Mutating a minibinder against chorismate mutase

The starting design is an 80-residue helical minibinder that rests its second and third helices against a chorismate mutase from Kaistiaceae.

Target sequence: MSKAPADCATKEDIRAEIDRLDGELIGLLASRFGYVRRMAELKASPEEAVVPARIDEVLSHVAARAGTAGLDPDLARSLWSKLIDWNIAFERKAIAERTGGN

Starting binder sequence: SREELKEQLEEIMEEAEELIEELEELGDEEAADRMRKQLNNAERVYNGNYTLNRIEQLIDVARELIEKLRKRAAALRAAQ

This is the structural model for those sequences.
């Protein structure tokens, strides 16, 4: 069982918990990326990788979730914006390679 | 700059509108629909507050599609 922040007596206690949480976060991000890979398989052409309306939805959703969880919504937007940039670059490349650039 | 990118979006929207009409006249509704989706995306990006990187991403894919569909339109005209 993890130690709650109030129960951490040392910097070492805190660092151990952060390291554990970082491992969990990486696992979730890798799982999320599996669906990005699948989306690239389902999209018919590279221009489908850039969907501004969906980007707006994702950023709004994560900001709202962050606010409810006690995380700064601006931090969440910043993190997901970078994640989305990487996803778009991956999808464009993967779709183009699969379709021969159409 | 943002101003330069928005000028490029304006050019893209004009080119897309013309190409959509041409493709519809040539009977290629699927190509016209594909271009119309990108016109809608360009309009949204032009009117919104997207980062420069997001605007560049849209410009890149829209220009690639315009190039491809211009070639398709030319091929369709040559076959008539």
């Amino acid at each position: 069982m993890s130690k709650a922040p109030a129960d951490c007596a040392t910097k070492e206690d805190i660092r151990a918990e952060i390291d554990r949480l970082d491992g969990e976060l990486i696992g979730l991000l890798a799982s999320r990326f599996g669906y990005v890979r699948r989306m690239a398989e389902l999209k018919a052409s590279p221009e489908e990788a850039v969907v501004p309306a969906r980007i707006d939805e994702v950023l709004s959703h994560v900001a709202a979730r962050a606010g409810t969880a006690g995380l700064d919504p601006d931090l969440a937007r910043s993190l997901w914006s970078k994640l989305i940039d990487w996803n778009i670059a991956f999808e464009r490349k993967a779709i183009a390679e699969r379709t021969g650039g159409n | 700059s943002r101003e330069e990118l928005k000028e490029q979006l304006e050019e893209i929207m004009e080119e897309a509108e013309e190409l959509i009409e041409e493709l519809e006249e040539l009977g290629d509704e699927e190509a016209a629909d594909r271009m119309r989706k990108q016109l809608n995306n360009a309009e949204r990006v032009y009117n919104g507050n997207y980062t420069l990187n997001r605007i560049e991403q849209l410009i890149d894919v829209a220009r690639e599609l315009i190039e491809k569909l211009r070639k398709r339109a030319a091929a369709l005209r040559a076959a008539q």

All structures and effects on binding described here come from computer prediction, not from experiments at the bench.

On the binder's helix 2, R34 and Q38 meet target E47, while N41, R44 and V45 gather around target P52. Binder Y50, in the following loop, reaches target P52 and D56. Helix 3 sets L58 and V61 against target V50 and makes salt bridges from R54 to target D85 and from D60 and E64 to target R92. Each mutant is compared with the parent sequence, meaning the best design up to that point.

1. Q38G+N53K+L58Y+V61Y alters binder residues that touch target E47 (Q38), D85 (N53), V50 (L58), and E47, V50 and R92 (V61). The mutant is a poorer predicted binder and is dropped. Both tyrosines find extra partners, but G38 and K53 make no lasting contact, and binder D60 loses its salt bridge to target R92. These losses may outweigh the added packing.

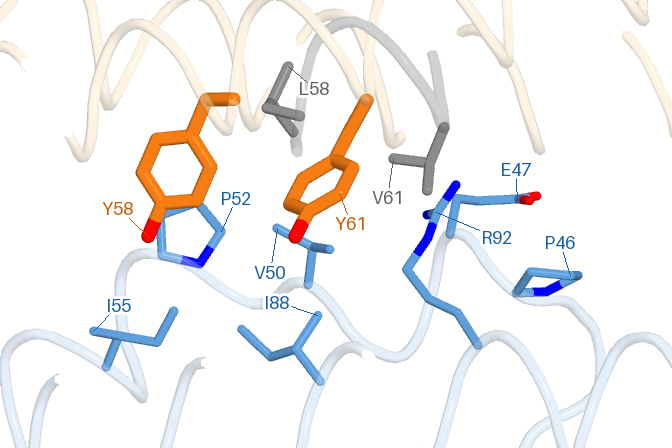
V61Y and L58Y, with old side chains in gray, new ones in orange, and target residues including V50, P52 and R92 in blue. Each close-up shows one of several predicted models, with close polar atoms joined by dashes; some don't hold up in repeat predictions, and the text doesn't count them.

2. R34H+Q57N+L58I+V61K replaces the arginine paired with target E47, along with residues lying against target I88, V50 and R92. It is expected to reduce affinity sharply, and the binder can no longer be placed reliably. A lysine near target R92 could be repelled, though no single mutation can be blamed.

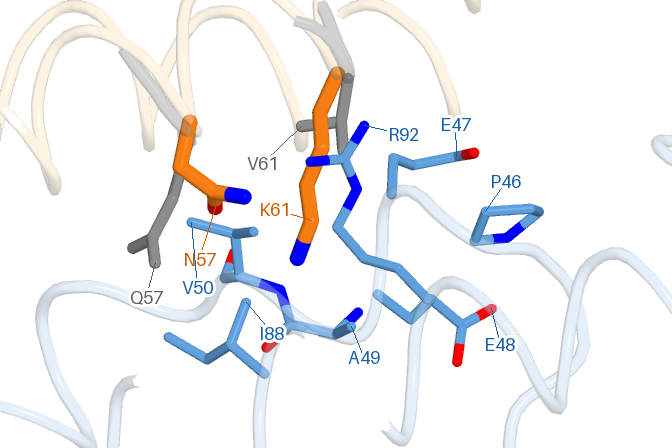
V61K and Q57N overlaid on the parent's pose, near target E47, V50, I88 and R92.

3. V61A trims the valine nestled among target E47, V50 and R92. The result is a poorer predicted binder. Alanine reaches only E47, and the salt bridge from binder D60 to target R92 disappears, suggesting that valine's branched side chain both fills space and supports neighboring contacts.

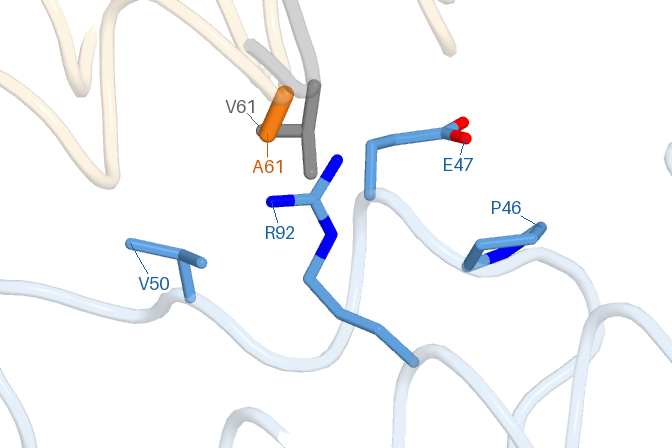
V61A beside target E47, V50 and R92.

4. R34I+R54Q+D60E+V61A combines that trim with changes to the salt bridge partners of target E47, D85 and R92. This is a much poorer predicted binder, with no dependable binding arrangement. Removing positive charges opposite acidic residues may contribute, but there are no new contacts to inspect.

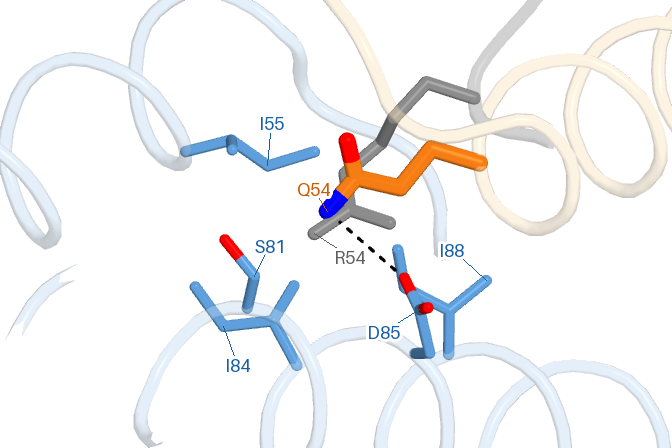
R54Q with target I55, S81 and D85.

5. R34K keeps the positive charge on a residue that lies along target E47 and forms a salt bridge with it. The mutation is expected to reduce affinity greatly, and the binder's position becomes uncertain. Charge alone seems insufficient: arginine's longer reach and broad, hydrogen-bonding tip probably matter.

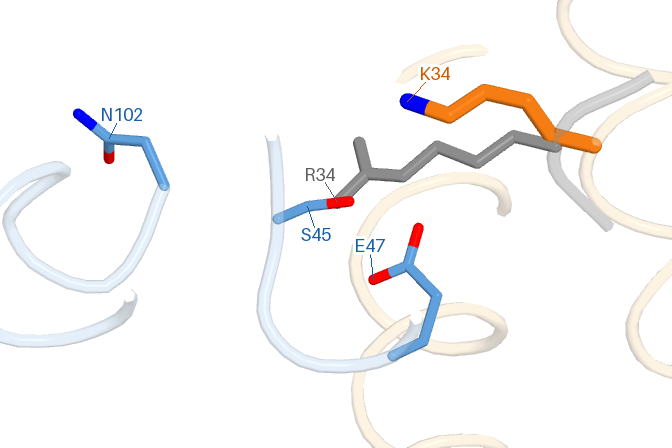
R34K near target S45, E47 and N102.

6. R54Q+D60E+V61T+L69K changes the binder's contacts with target I55, S81 and D85 (R54), R92 (D60), and E47, V50 and R92 (V61), plus a leucine with no regular target partner. The mutant is a poorer predicted binder. Q54 still bonds to target D85 and E60 to target R92, but T61 loses target V50. Polar threonine may suit that nonpolar neighbor badly, although its effect is not isolated.

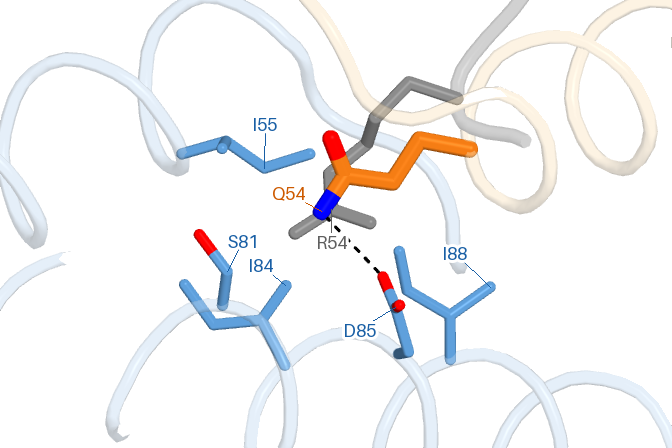
R54Q among target I55, S81, I84 and D85.

7. Q57M swaps the glutamine resting on target I88 for methionine. It is expected to enhance affinity, and the mutant becomes the parent sequence. M57 touches the same isoleucine, so the likely gain is a better chemical match between a flexible, nonpolar side chain and a hydrocarbon surface.

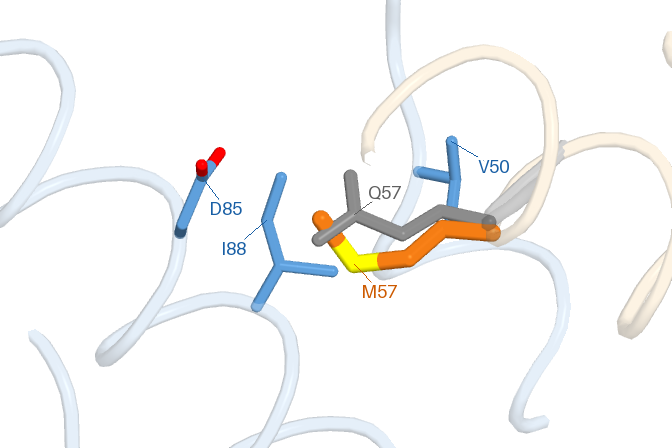
Q57M next to target V50, D85 and I88.

8. R34S shortens the arginine that pairs with target E47 and, in this parent, also bonds to the backbone of target N102. A poorer predicted binder results. Serine holds no lasting contact, and binder K68 lets go of target G101 and N102. The arginine may help secure the target's tail as well as E47.

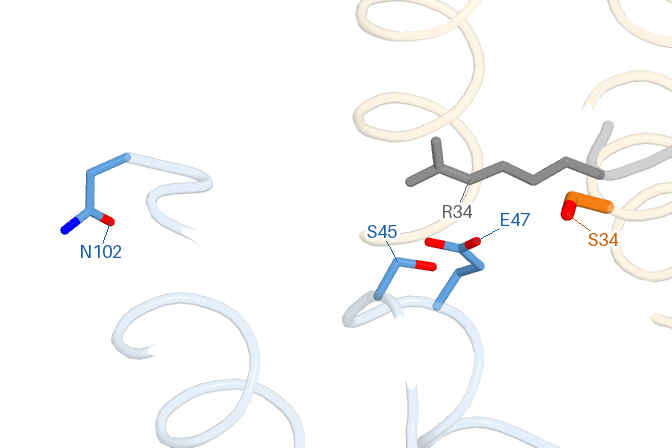
R34S with target S45, E47 and N102.

9. Y50L replaces the binder's loop tyrosine, which leans on target P52 and D56 and hydrogen-bonds to the latter. This is expected to reduce affinity substantially, and no trustworthy pose emerges. Leucine has neither the flat ring nor the hydroxyl, either of which could help seat the loop.

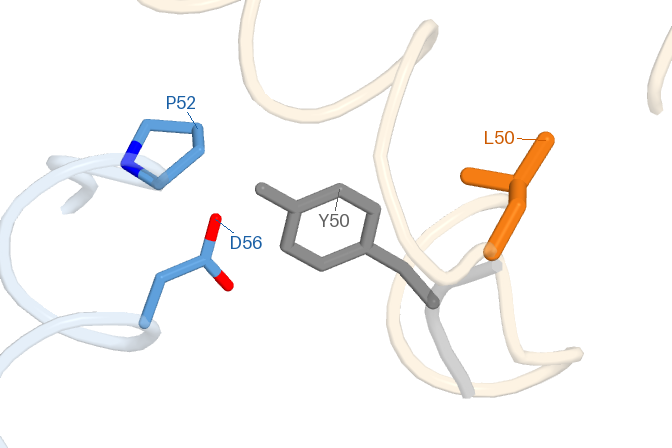
Y50L superimposed on the parent's pose, beside target P52 and D56.

10. V61A, now alongside M57, again shrinks the side chain touching target E47, V50 and R92. The mutant is a far poorer predicted binder. As before, alanine keeps only E47 and binder D60 loses target R92, strengthening the inference that this site needs valine's bulk.

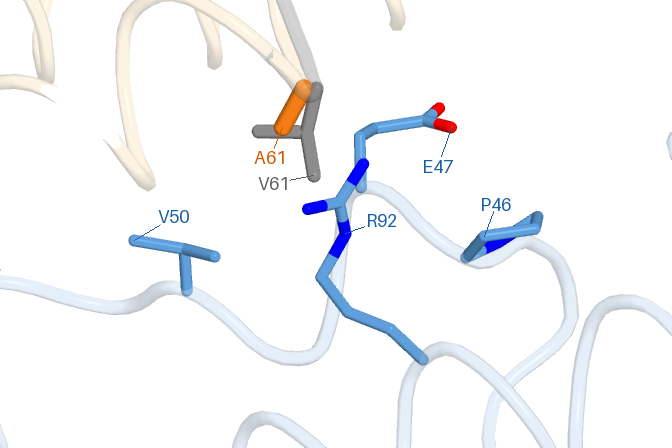
V61A amid target P46, E47, V50 and R92.

11. R34H puts histidine in place of the arginine linking target E47 and N102. It is expected to reduce affinity by a wide margin. Histidine hydrogen-bonds to E47 but gives up the salt bridge and the N102 bond, probably because it is shorter and mostly uncharged.

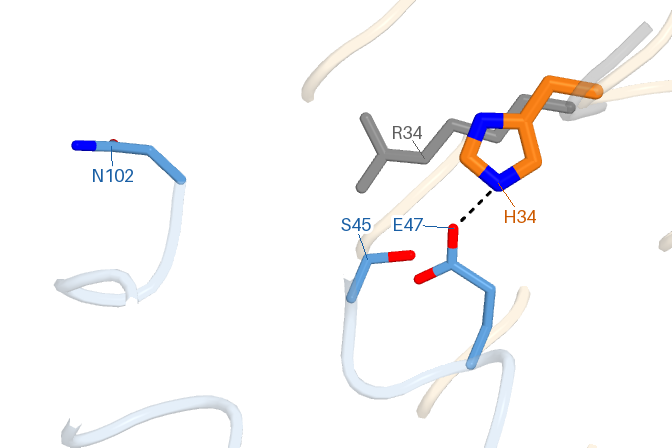
R34H alongside target S45, E47 and N102.

12. R34Q+N41Y+V45I+R54S changes the arginines facing target E47 and D85 and enlarges residues against target P52. The outcome is a much poorer predicted binder whose placement is unresolved. Losing R34 is a plausible cause given the single mutants, though crowding at target P52 could add to it.

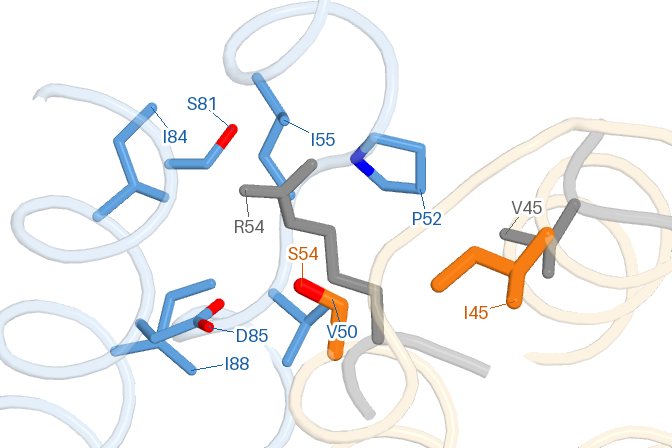
R54S and V45I with target P52, I55, S81 and D85.

13. R54Q by itself neutralizes the arginine that touches target I55, hydrogen-bonds to S81 and forms a salt bridge with D85. The mutant is a better predicted binder and takes over as the parent sequence. Glutamine stays against I55 and hydrogen-bonds to S81 and D85, while binder Y50 gains contact with target I55 and a bond to the backbone of target P52. The smaller side chain may let the loop settle closer.

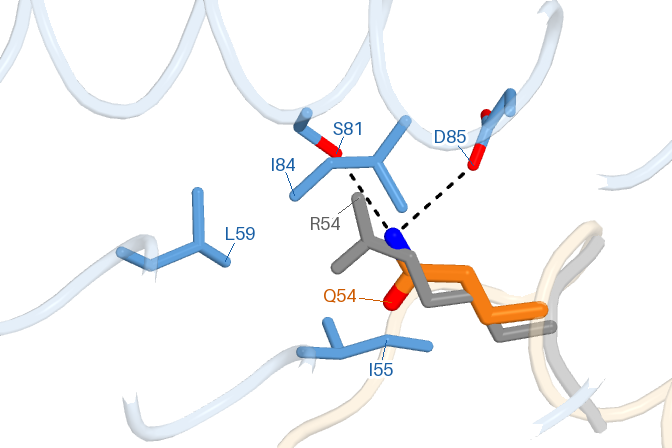
R54Q surrounded by target I55, L59, S81 and D85.

14. L58F introduces an aromatic ring where leucine meets target V50. Predicted affinity is essentially unchanged, so the parent sequence stays. Phenylalanine touches the same valine and gains no partner, suggesting that either nonpolar side chain serves.

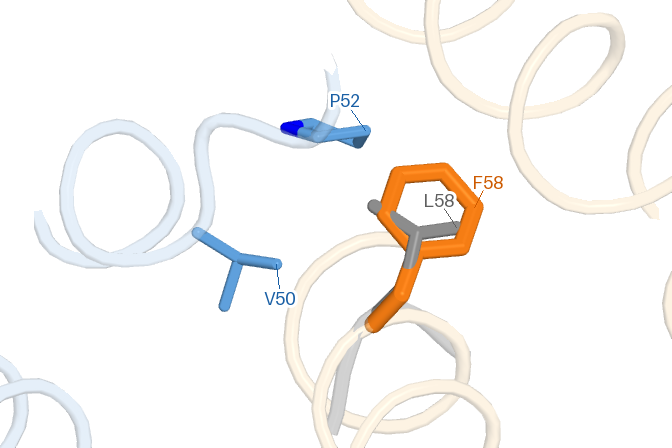
L58F near target V50 and P52.

15. Y50L now removes a tyrosine that lies against target P52 and I55 and bonds to the P52 backbone. The mutation is expected to reduce affinity. Leucine preserves the packing but not the hydrogen bond, which likely explains the cost.

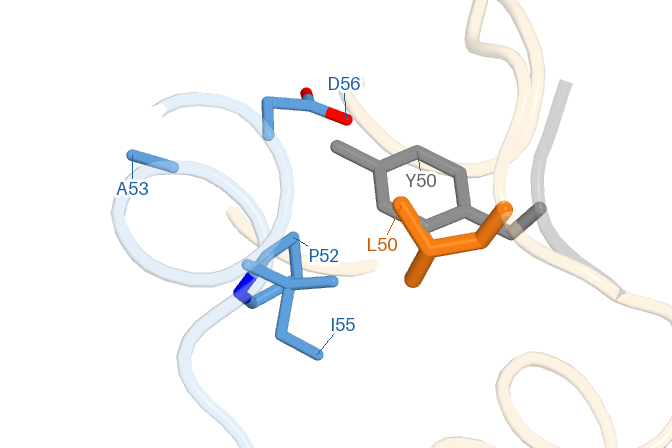
Y50L with target P52, A53, I55 and D56.

16. Y50L+E56R+L58F+D60E joins the previous two mutations to a charge reversal at binder E56, which has no regular target contact, and a longer acid opposite target R92. Together they are expected to enhance affinity, and all four enter the parent sequence. L50 and F58 pack as they did singly, R56 finds no partner, E60 keeps the salt bridge, and binder K68 gains packing against target G101. These contacts do not clearly explain the gain. Glutamate's reach, the altered overall charge or an interplay among the mutations could be responsible.

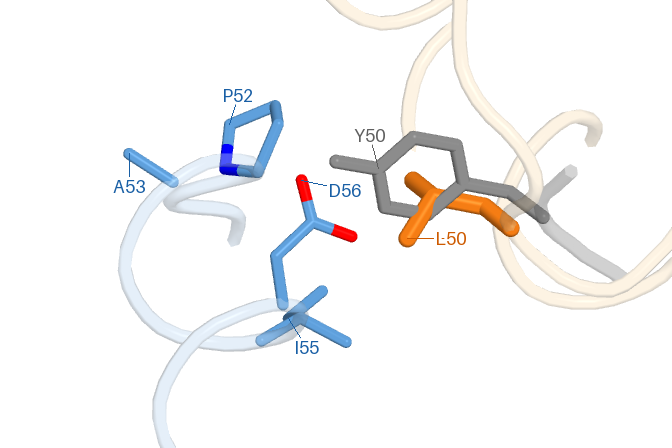
Y50L in the combined mutant, near target P52, I55 and D56.

17. R34I+Q38D+N41L+R44L rewrites the face of helix 2 that meets target E47, P52, A53 and D56. This mutant is a far poorer predicted binder, lacking any convincing docked position. It removes the arginines paired with target E47 and D56 and puts an acid near E47, so a charge mismatch is a reasonable suspect.

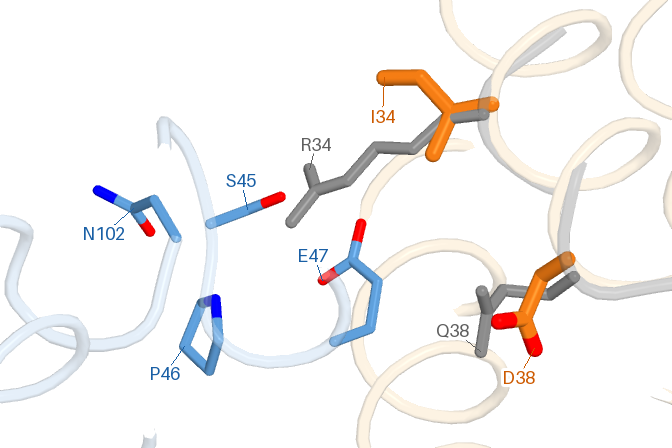
R34I and Q38D mapped onto the parent's pose, with target S45, P46, E47 and N102.

18. F58D exchanges the ring against target V50 for a small acid. It is expected to reduce affinity and is not kept. Aspartate still touches V50, while binder K68 loses its packing against target G101. Holding a charge against a nonpolar surface probably carries a penalty that leucine and phenylalanine avoid.

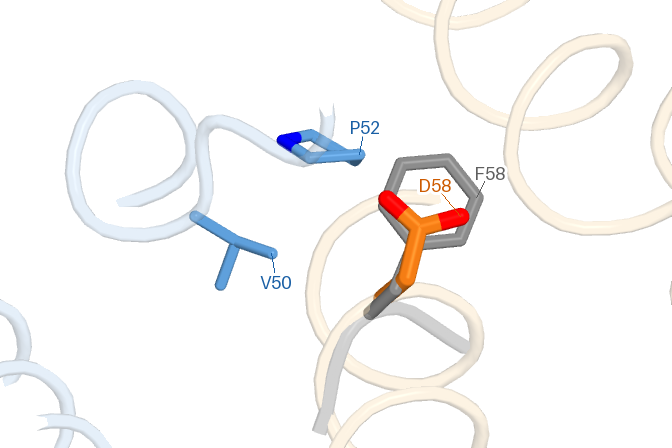
F58D beside target V50 and P52.

The best design overall is mutant 16, which carries Y50L+R54Q+E56R+Q57M+L58F+D60E. It is a far better predicted binder than the starting design, and its interface is modelled with confidence.

Final binder sequence: SREELKEQLEEIMEEAEELIEELEELGDEEAADRMRKQLNNAERVYNGNLTLNQIRMFIEVARELIEKLRKRAAALRAAQ

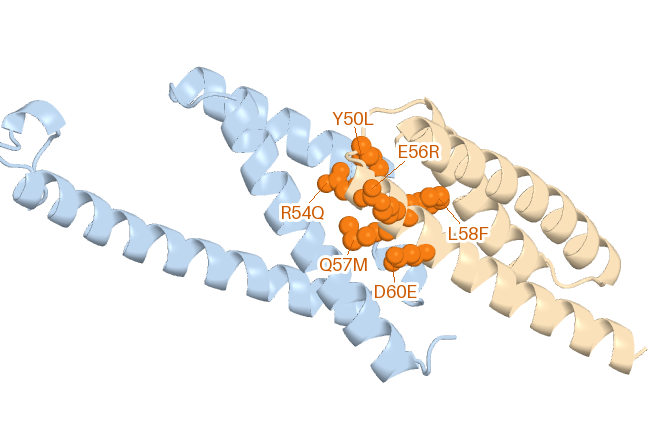
The whole final complex, with the target in pale blue, the binder in pale orange and the mutated side chains as orange spheres.

Against this target, the predictions favor nonpolar packing bordered by well-placed polar groups. Binder position 34 calls for arginine opposite target E47, since lysine, histidine and serine all fall short. Helix 3 does best with valine at 61, methionine at 57 against target I88, and leucine or phenylalanine at 58 against target V50. With M57 present, glutamine at 54 is preferred to arginine as a partner for target D85.

The favored designs also keep acids at binder positions 60 and 64 facing target R92, and R44 facing target D56, though none of these is tested alone. At binder position 50, tyrosine beats leucine in direct comparisons, and leucine succeeds only in combination. The predictions argue against replacing R34, shrinking V61, putting an acid at 58, or changing several of helix 2's contacts at once.